Nanobody variants against a RelE/ParE family toxin

The surface covered by this nanobody joined the N-terminus and first strand of the target, a type II toxin-antitoxin system RelE/ParE family toxin, to one face of a nearby helix and the loop after it. It offered a mixture of hydrophobic side chains, accessible backbone groups and acidic residues.

Target sequence: MISIRWSRKASKQLNKIQKADKKQILEAVDTLSGFPYVLNVKALSNHKYDYRLRVGRYRILFNHIEKIHILSIEEVKKRDDNTY

Starting nanobody (VHH): QVQLVESGGGLVQAGGSLRLSCAASGFTSSLGLMAWFRRAPGKEREFVAYISSSGSYTEYTDSVKGRFTISRDHAKNTVSLQMNSLRPEDTAVYYCAKNQIIDLIILVYWGQGTRVTVSA

Backbone model:
Amino acid sequence: MISIRWSRKASKQLNKIQKADKKQILEAVDTLSGFPYVLNVKALSNHKYDYRLRVGRYRILFNHIEKIHILSIEEVKKRDDNTY
Amino acid sequence: QVQLVESGGGLVQAGGSLRLSCAASGFTSSLGLMAWFRRAPGKEREFVAYISSSGSYTEYTDSVKGRFTISRDHAKNTVSLQMNSLRPEDTAVYYCAKNQIIDLIILVYWGQGTRVTVSA
Repeated sequence: MISIRWSRKASKQLNKIQKADKKQILEAVDTLSGFPYVLNVKALSNHKYDYRLRVGRYRILFNHIEKIHILSIEEVKKRDDNTY
Repeated sequence: QVQLVESGGGLVQAGGSLRLSCAASGFTSSLGLMAWFRRAPGKEREFVAYISSSGSYTEYTDSVKGRFTISRDHAKNTVSLQMNSLRPEDTAVYYCAKNQIIDLIILVYWGQGTRVTVSA
């Protein structure tokens, strides 16, 4: 399994999210320790982040830093925010 | 001191069953993903199954789907792997792993492993 850290930016975004959704996101991010053997993860092409995890209406954008064997959570965004 | 102790390994004939168990102690809470990995002779450690804290998320590697079942007991802080319809290719050392969540850092801890041998 892979260790996980949260960027400062992602931590601030998470703290703005209501408690029930925050709990769902944290549990889903915990499953990323099983990367690459996780559901709802998609590799991103031509993007500044390597991967996206879907949790309900949220997208969790993260990088796999292979050299130090970690996943870095970079952003937490609502899906609908990007459709407008 | 964080500790994971696997048990339930052994020798079994093909088509048989085993139940592995892993007891977690010294963790700050019962929260965190628990998982089973295995290492076959001459191979790299591979994912077998995981289960989330709530039990809402489970995953299995394709070769064990329908044969293996992961479960956990929060009161005892244990994870189990029921292995049915065992095959010689399931022969491996099986490792328990658990996350410890400290703030926004998720650290991974590993057990010492339990040996499973499946004879033809």

Every structure and binding effect described here was predicted by computation, not measured. Numbering is sequential along each chain and follows no antibody scheme.

In the starting model, the binder's Leu33, Ala35, Phe37, Ala97 and Val108 surrounded target Met1. CDR2 lay against the helix around target Glu27 and Thr31, CDR3 ran along the strand at target Ile4 and Trp6, and binder Phe47 and Glu59 met the loop at target Tyr37 and Leu39. Each design added one binder mutation to the baseline, meaning the best design up to that point.

Ser54→Thr, in CDR2, was predicted to weaken binding. The serine had hydrogen-bonded to target Glu27 through both its backbone and its side chain, whereas the threonine design could not be placed reliably on the target. Threonine keeps the hydroxyl, so its added methyl group may have crowded the loop or turned that hydroxyl away from the carboxylate.

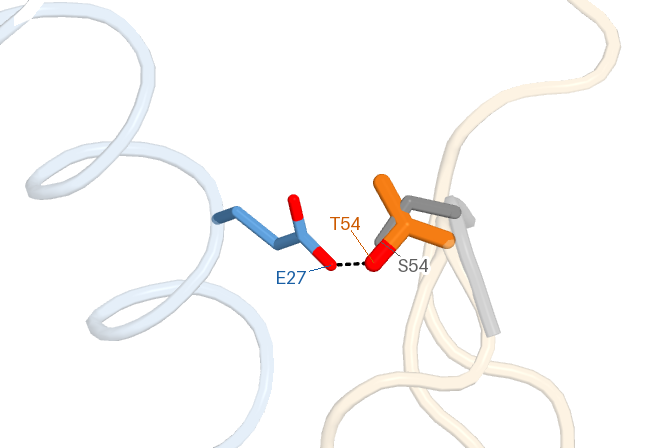
Ser54→Thr beside target Glu27, with the old side chain in gray, the new one in orange and the target in blue. Only one of the repeated predictions is pictured each time, with dashes for its possible hydrogen bonds; the description keeps to bonds found in a majority of the models.

The design with Val108→Ile in CDR3 scored below the baseline. Val108 had formed part of the hydrophobic pocket around target Met1, and with isoleucine the binding arrangement became uncertain. One reading is that the pocket had little room for even one more carbon.

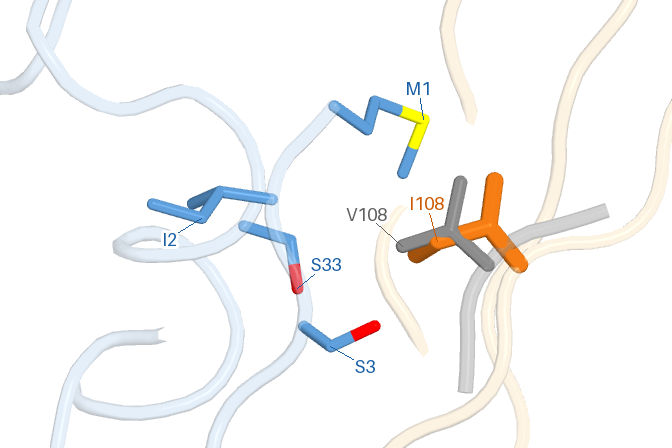
Val108→Ile with target Met1, Ile2, Ser3 and Ser33.

Ile106→Leu, also in CDR3, was computed to be unfavorable. Ile106 had paired backbone to backbone with target Ile4 while resting its side chain on the same residue. The leucine design gave no dependable complex. The two side chains are equal in size, which suggests that shape mattered: isoleucine branches at the β-carbon and favors the extended backbone used in strand pairing.

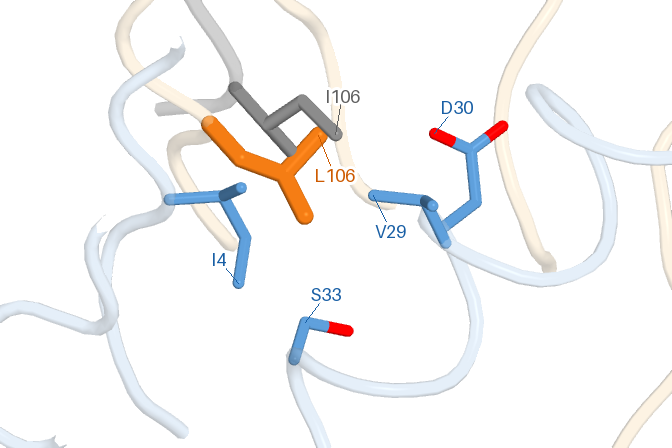
Ile106→Leu with target Ile4, Val29, Asp30 and Ser33.

With Ser52→Arg in CDR2, the nanobody underperformed in silico. Ser52 had sat against target Glu27 and hydrogen-bonded to it. Arginine might seem a natural partner for glutamate, but no trustworthy pose emerged, perhaps because its side chain was too long for such a close approach.

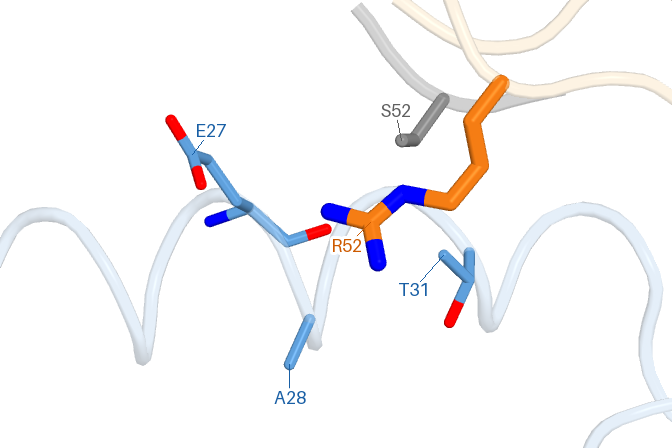
Ser52→Arg near target Glu27, Ala28 and Thr31.

Ser56→Lys, further along CDR2, was predicted to strengthen binding and became part of the baseline. Neither serine nor lysine kept up a contact with the target, so direct interactions did not explain the gain. Longer-range attraction to the acidic helix face around target Glu27 was one possibility.

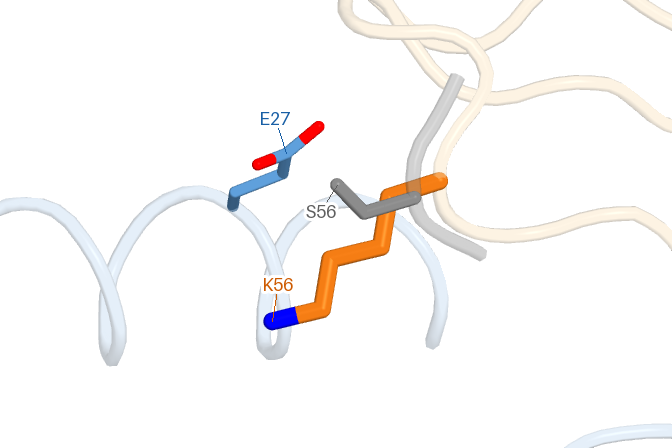
Ser56→Lys shown with target Glu27.

On the Lys56 baseline, Ser52→Trp was predicted to diminish binding sharply. Serine had supplied a hydrogen bond to target Glu27, and the tryptophan design had no well-defined position on the toxin. Since both a long cation and a broad aromatic ring fared poorly here, the site probably called for a small polar side chain.

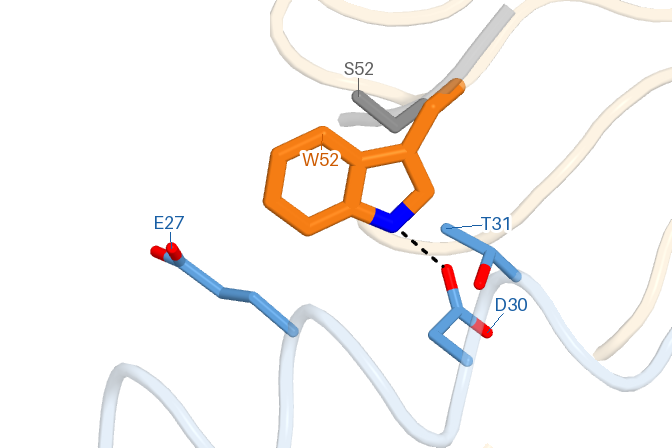
Ser52→Trp near target Glu27, Asp30 and Thr31.

Leu33→Val, in CDR1, scored far below the baseline. Leu33 had bridged target Met1 and Thr31, with its backbone hydrogen-bonded to target Asp30. The valine complex was too uncertain to read contacts from. A shorter side chain plausibly could not span the gap between the toxin's N-terminus and its helix.

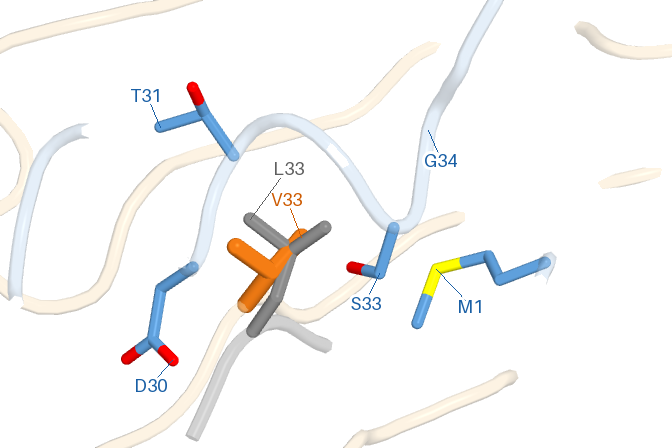
Leu33→Val with target Met1, Asp30, Thr31, Ser33 and Gly34.

The CDR2 mutation Tyr50→His outperformed the baseline in silico and was carried forward with Lys56. In the preceding baseline, tyrosine had lain against target Gly34 and hydrogen-bonded to the backbone of target Tyr37. Histidine kept the hydrogen bond and gave up the glycine contact. Its smaller ring may have delivered the same polar interaction with an easier fit at the end of the helix.

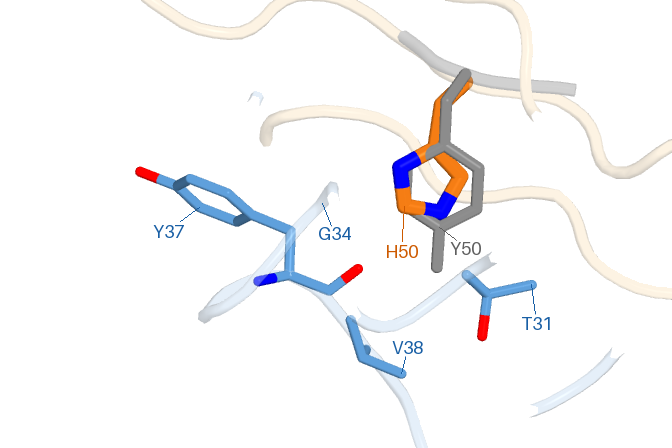
Tyr50→His with target Thr31, Gly34, Tyr37 and Val38.

Lys98→Glu, at the base of CDR3, was computed to be strongly unfavorable. Lys98 had only grazed target Met1, too slight a contact to explain why the glutamate design lacked a reliable pose. Reversing the charge may have disturbed the conformation of CDR3 or added repulsion near the acidic target helix.

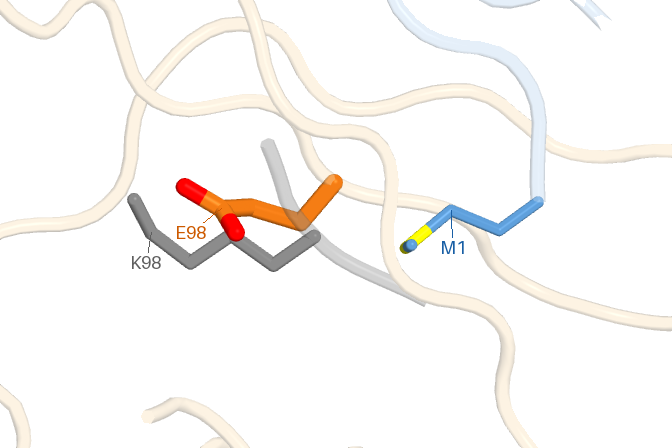
Lys98→Glu shown with target Met1.

Glu59→Leu, in CDR2, scored about level with the baseline and was not kept. Glutamate had leaned on target Leu39, and leucine extended that contact to target Tyr37 and Val38. Elsewhere, the backbone of binder Ser53 gained a hydrogen bond to target Glu27, while binder Leu33 lost touch with target Ser33. The wider coverage of the loop brought no clear net benefit.

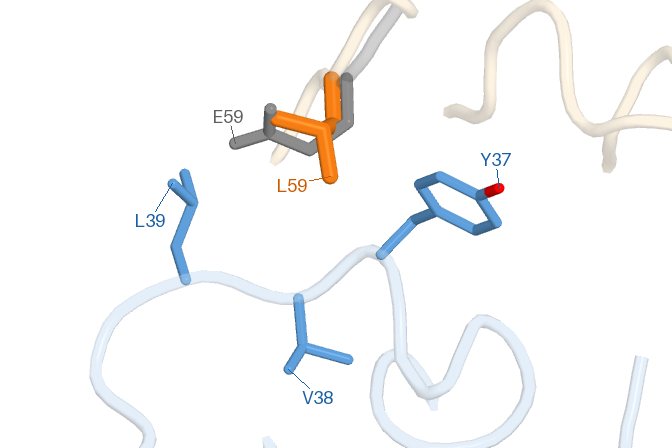
Glu59→Leu beside target Tyr37, Val38 and Leu39.

For Ile106→Met, the prediction was a large weakening of binding. In this baseline, the isoleucine had touched target Ile4 and Asp30 while keeping its backbone pairing with Ile4. With methionine, the nanobody found no convincing placement. Like leucine, methionine is hydrophobic but lacks a β-branch, which supported the idea that hydrophobicity alone was not enough beside the strand.

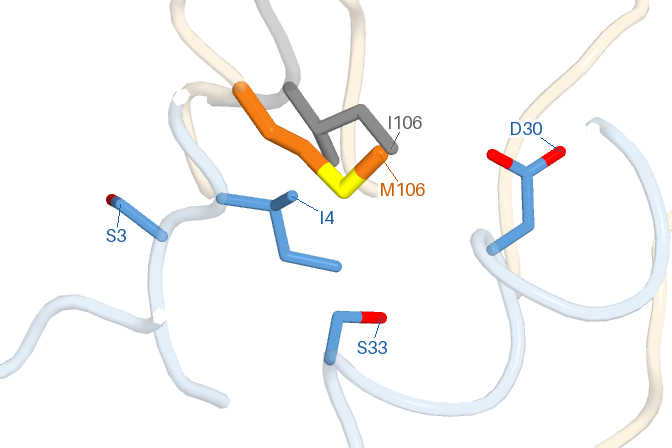
Ile106→Met with target Ser3, Ile4, Asp30 and Ser33.

The design carrying Leu104→Gly in CDR3 underperformed by a wide margin in silico. Leu104 had nestled among target Trp6, Ser11 and Leu14, and the glycine complex could not be modelled with confidence. Removing the side chain presumably left this largely hydrophobic patch uncovered, and may also have made the loop more flexible.

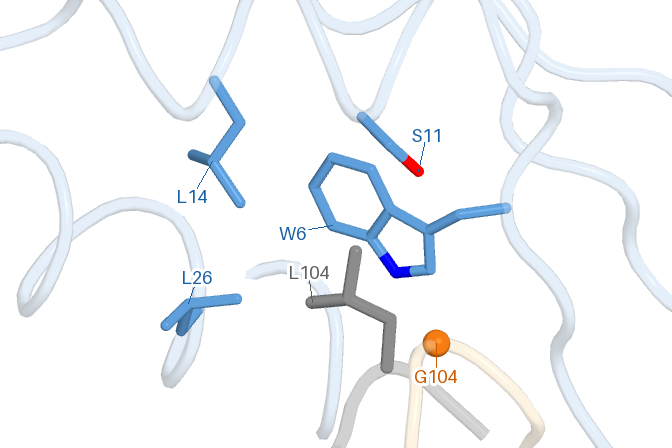
Leu104→Gly laid onto the earlier design's pose, with target Trp6, Ser11, Leu14 and Leu26.

Glu59→Ile left predicted binding essentially unchanged, and the baseline retained glutamate. Isoleucine reached target Tyr37 and Val38 as well as Leu39, which glutamate had already contacted. This matched the leucine result and suggested a tolerant position where extra hydrophobic contact counted for little.

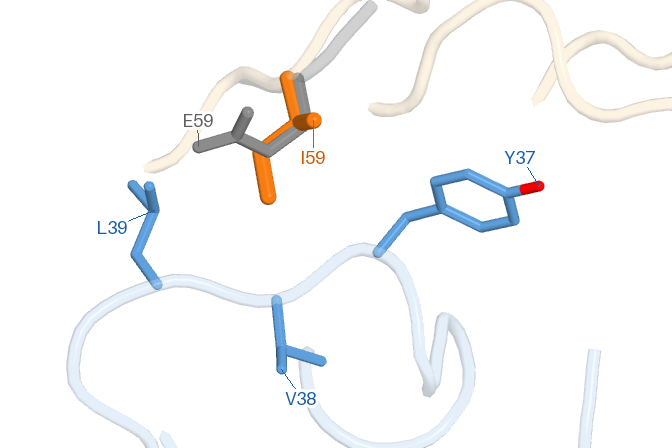
Glu59→Ile beside target Tyr37, Val38 and Leu39.

His50→Ser was predicted to diminish binding greatly. Histidine had hydrogen-bonded to the backbone of target Tyr37, whereas serine made no persistent contact. Binder Glu59 gained a contact with target Tyr37 and a hydrogen bond to the backbone of target Leu39, while binder Val108 lost its contact with target Ile2. Serine was probably too short to reach the backbone group that both tyrosine and histidine had engaged.

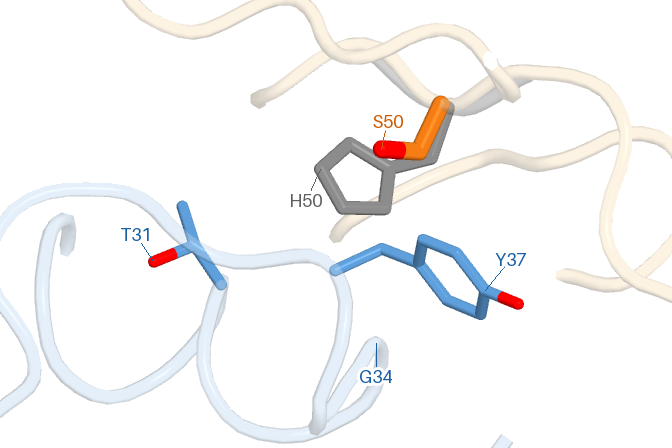
His50→Ser with target Thr31, Gly34 and Tyr37.

In CDR1, Leu31→Ser scored far below the baseline. Leu31 had made no consistent contact with the toxin, yet the serine design had no dependable docking arrangement. The interface contacts did not account for this. The leucine may have supported the nanobody's own loop structure.

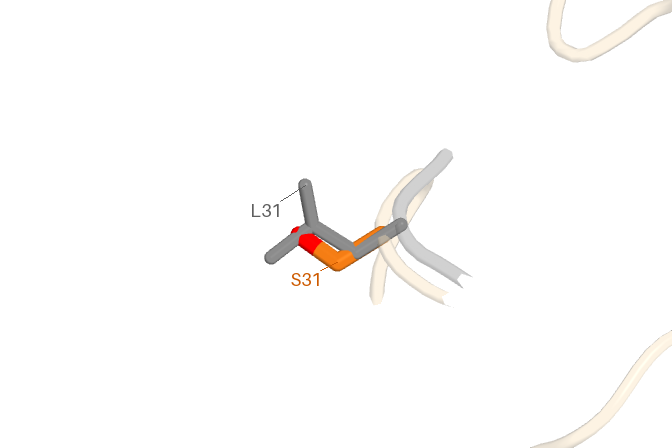
Leu31→Ser, with no target residue close enough to be drawn.

Ile101→Arg, in CDR3, was predicted to boost binding substantially and joined the baseline. Isoleucine had merely brushed target Asp30, while arginine lay against target Leu26. Binder Ser53 gained backbone and side-chain hydrogen bonds to target Glu27, and binder Asn99 gained a contact with target Met1. In exchange, binder Leu33 and Asn99 each lost a hydrogen bond to target Asp30, and binder Leu104 lost contact with target Ser11. Arginine's long aliphatic stem may have suited the leucine, and its charge the acidic surroundings, although no salt bridge was seen. The shifts elsewhere may also have contributed.

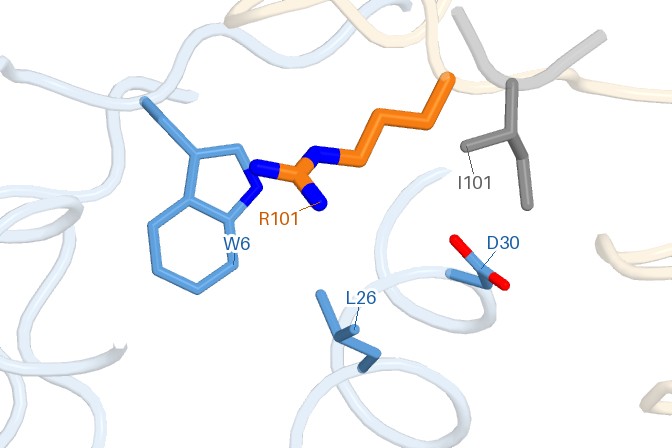
Ile101→Arg with target Trp6, Leu26 and Asp30.

The best design overall combined Tyr50→His, Ser56→Lys and Ile101→Arg. It scored far above the starting nanobody, and its interface was predicted with confidence.

Final sequence: QVQLVESGGGLVQAGGSLRLSCAASGFTSSLGLMAWFRRAPGKEREFVAHISSSGKYTEYTDSVKGRFTISRDHAKNTVSLQMNSLRPEDTAVYYCAKNQRIDLIILVYWGQGTRVTVSA

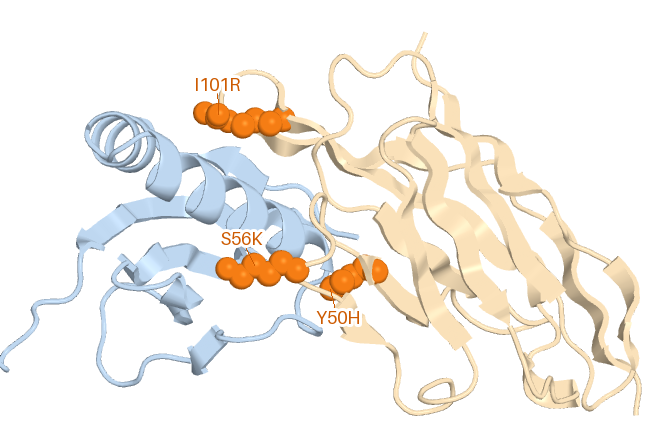
The whole final complex, with the target in pale blue, the binder in pale orange and the side chains that differ from the start as orange spheres.

Taken together, the predictions favored a binder that enclosed target Met1 in a snug hydrophobic pocket, lined in the final model by its own Leu33, Phe37, Ala97, Asn99, Val108 and Trp110. Leucine was preferred to valine at position 33, and valine to isoleucine at 108. Along the strand, they favored backbone pairing with target Ile4 and Trp6, backed by a β-branched isoleucine at binder position 106 and a substantial hydrophobic side chain at 104. Target Glu27 was best served by small hydrogen-bonding residues, the binder's Ser52, Ser53 and Ser54. Binder position 50 called for a polar group able to reach the backbone of target Tyr37, with histidine the best of those tried.

The predictions also favored positive side chains at binder positions 56, 98 and 101, possibly to complement the acidic helix face, and were indifferent among glutamate, leucine and isoleucine at 59. The changes they argued against were added bulk beside target Glu27, resized side chains around target Met1 and, in the binder, leucine or methionine at 106, a cut-back side chain at 50 or 104, an acid at 98, and serine in place of Leu31, even though that leucine made no steady contact with the target.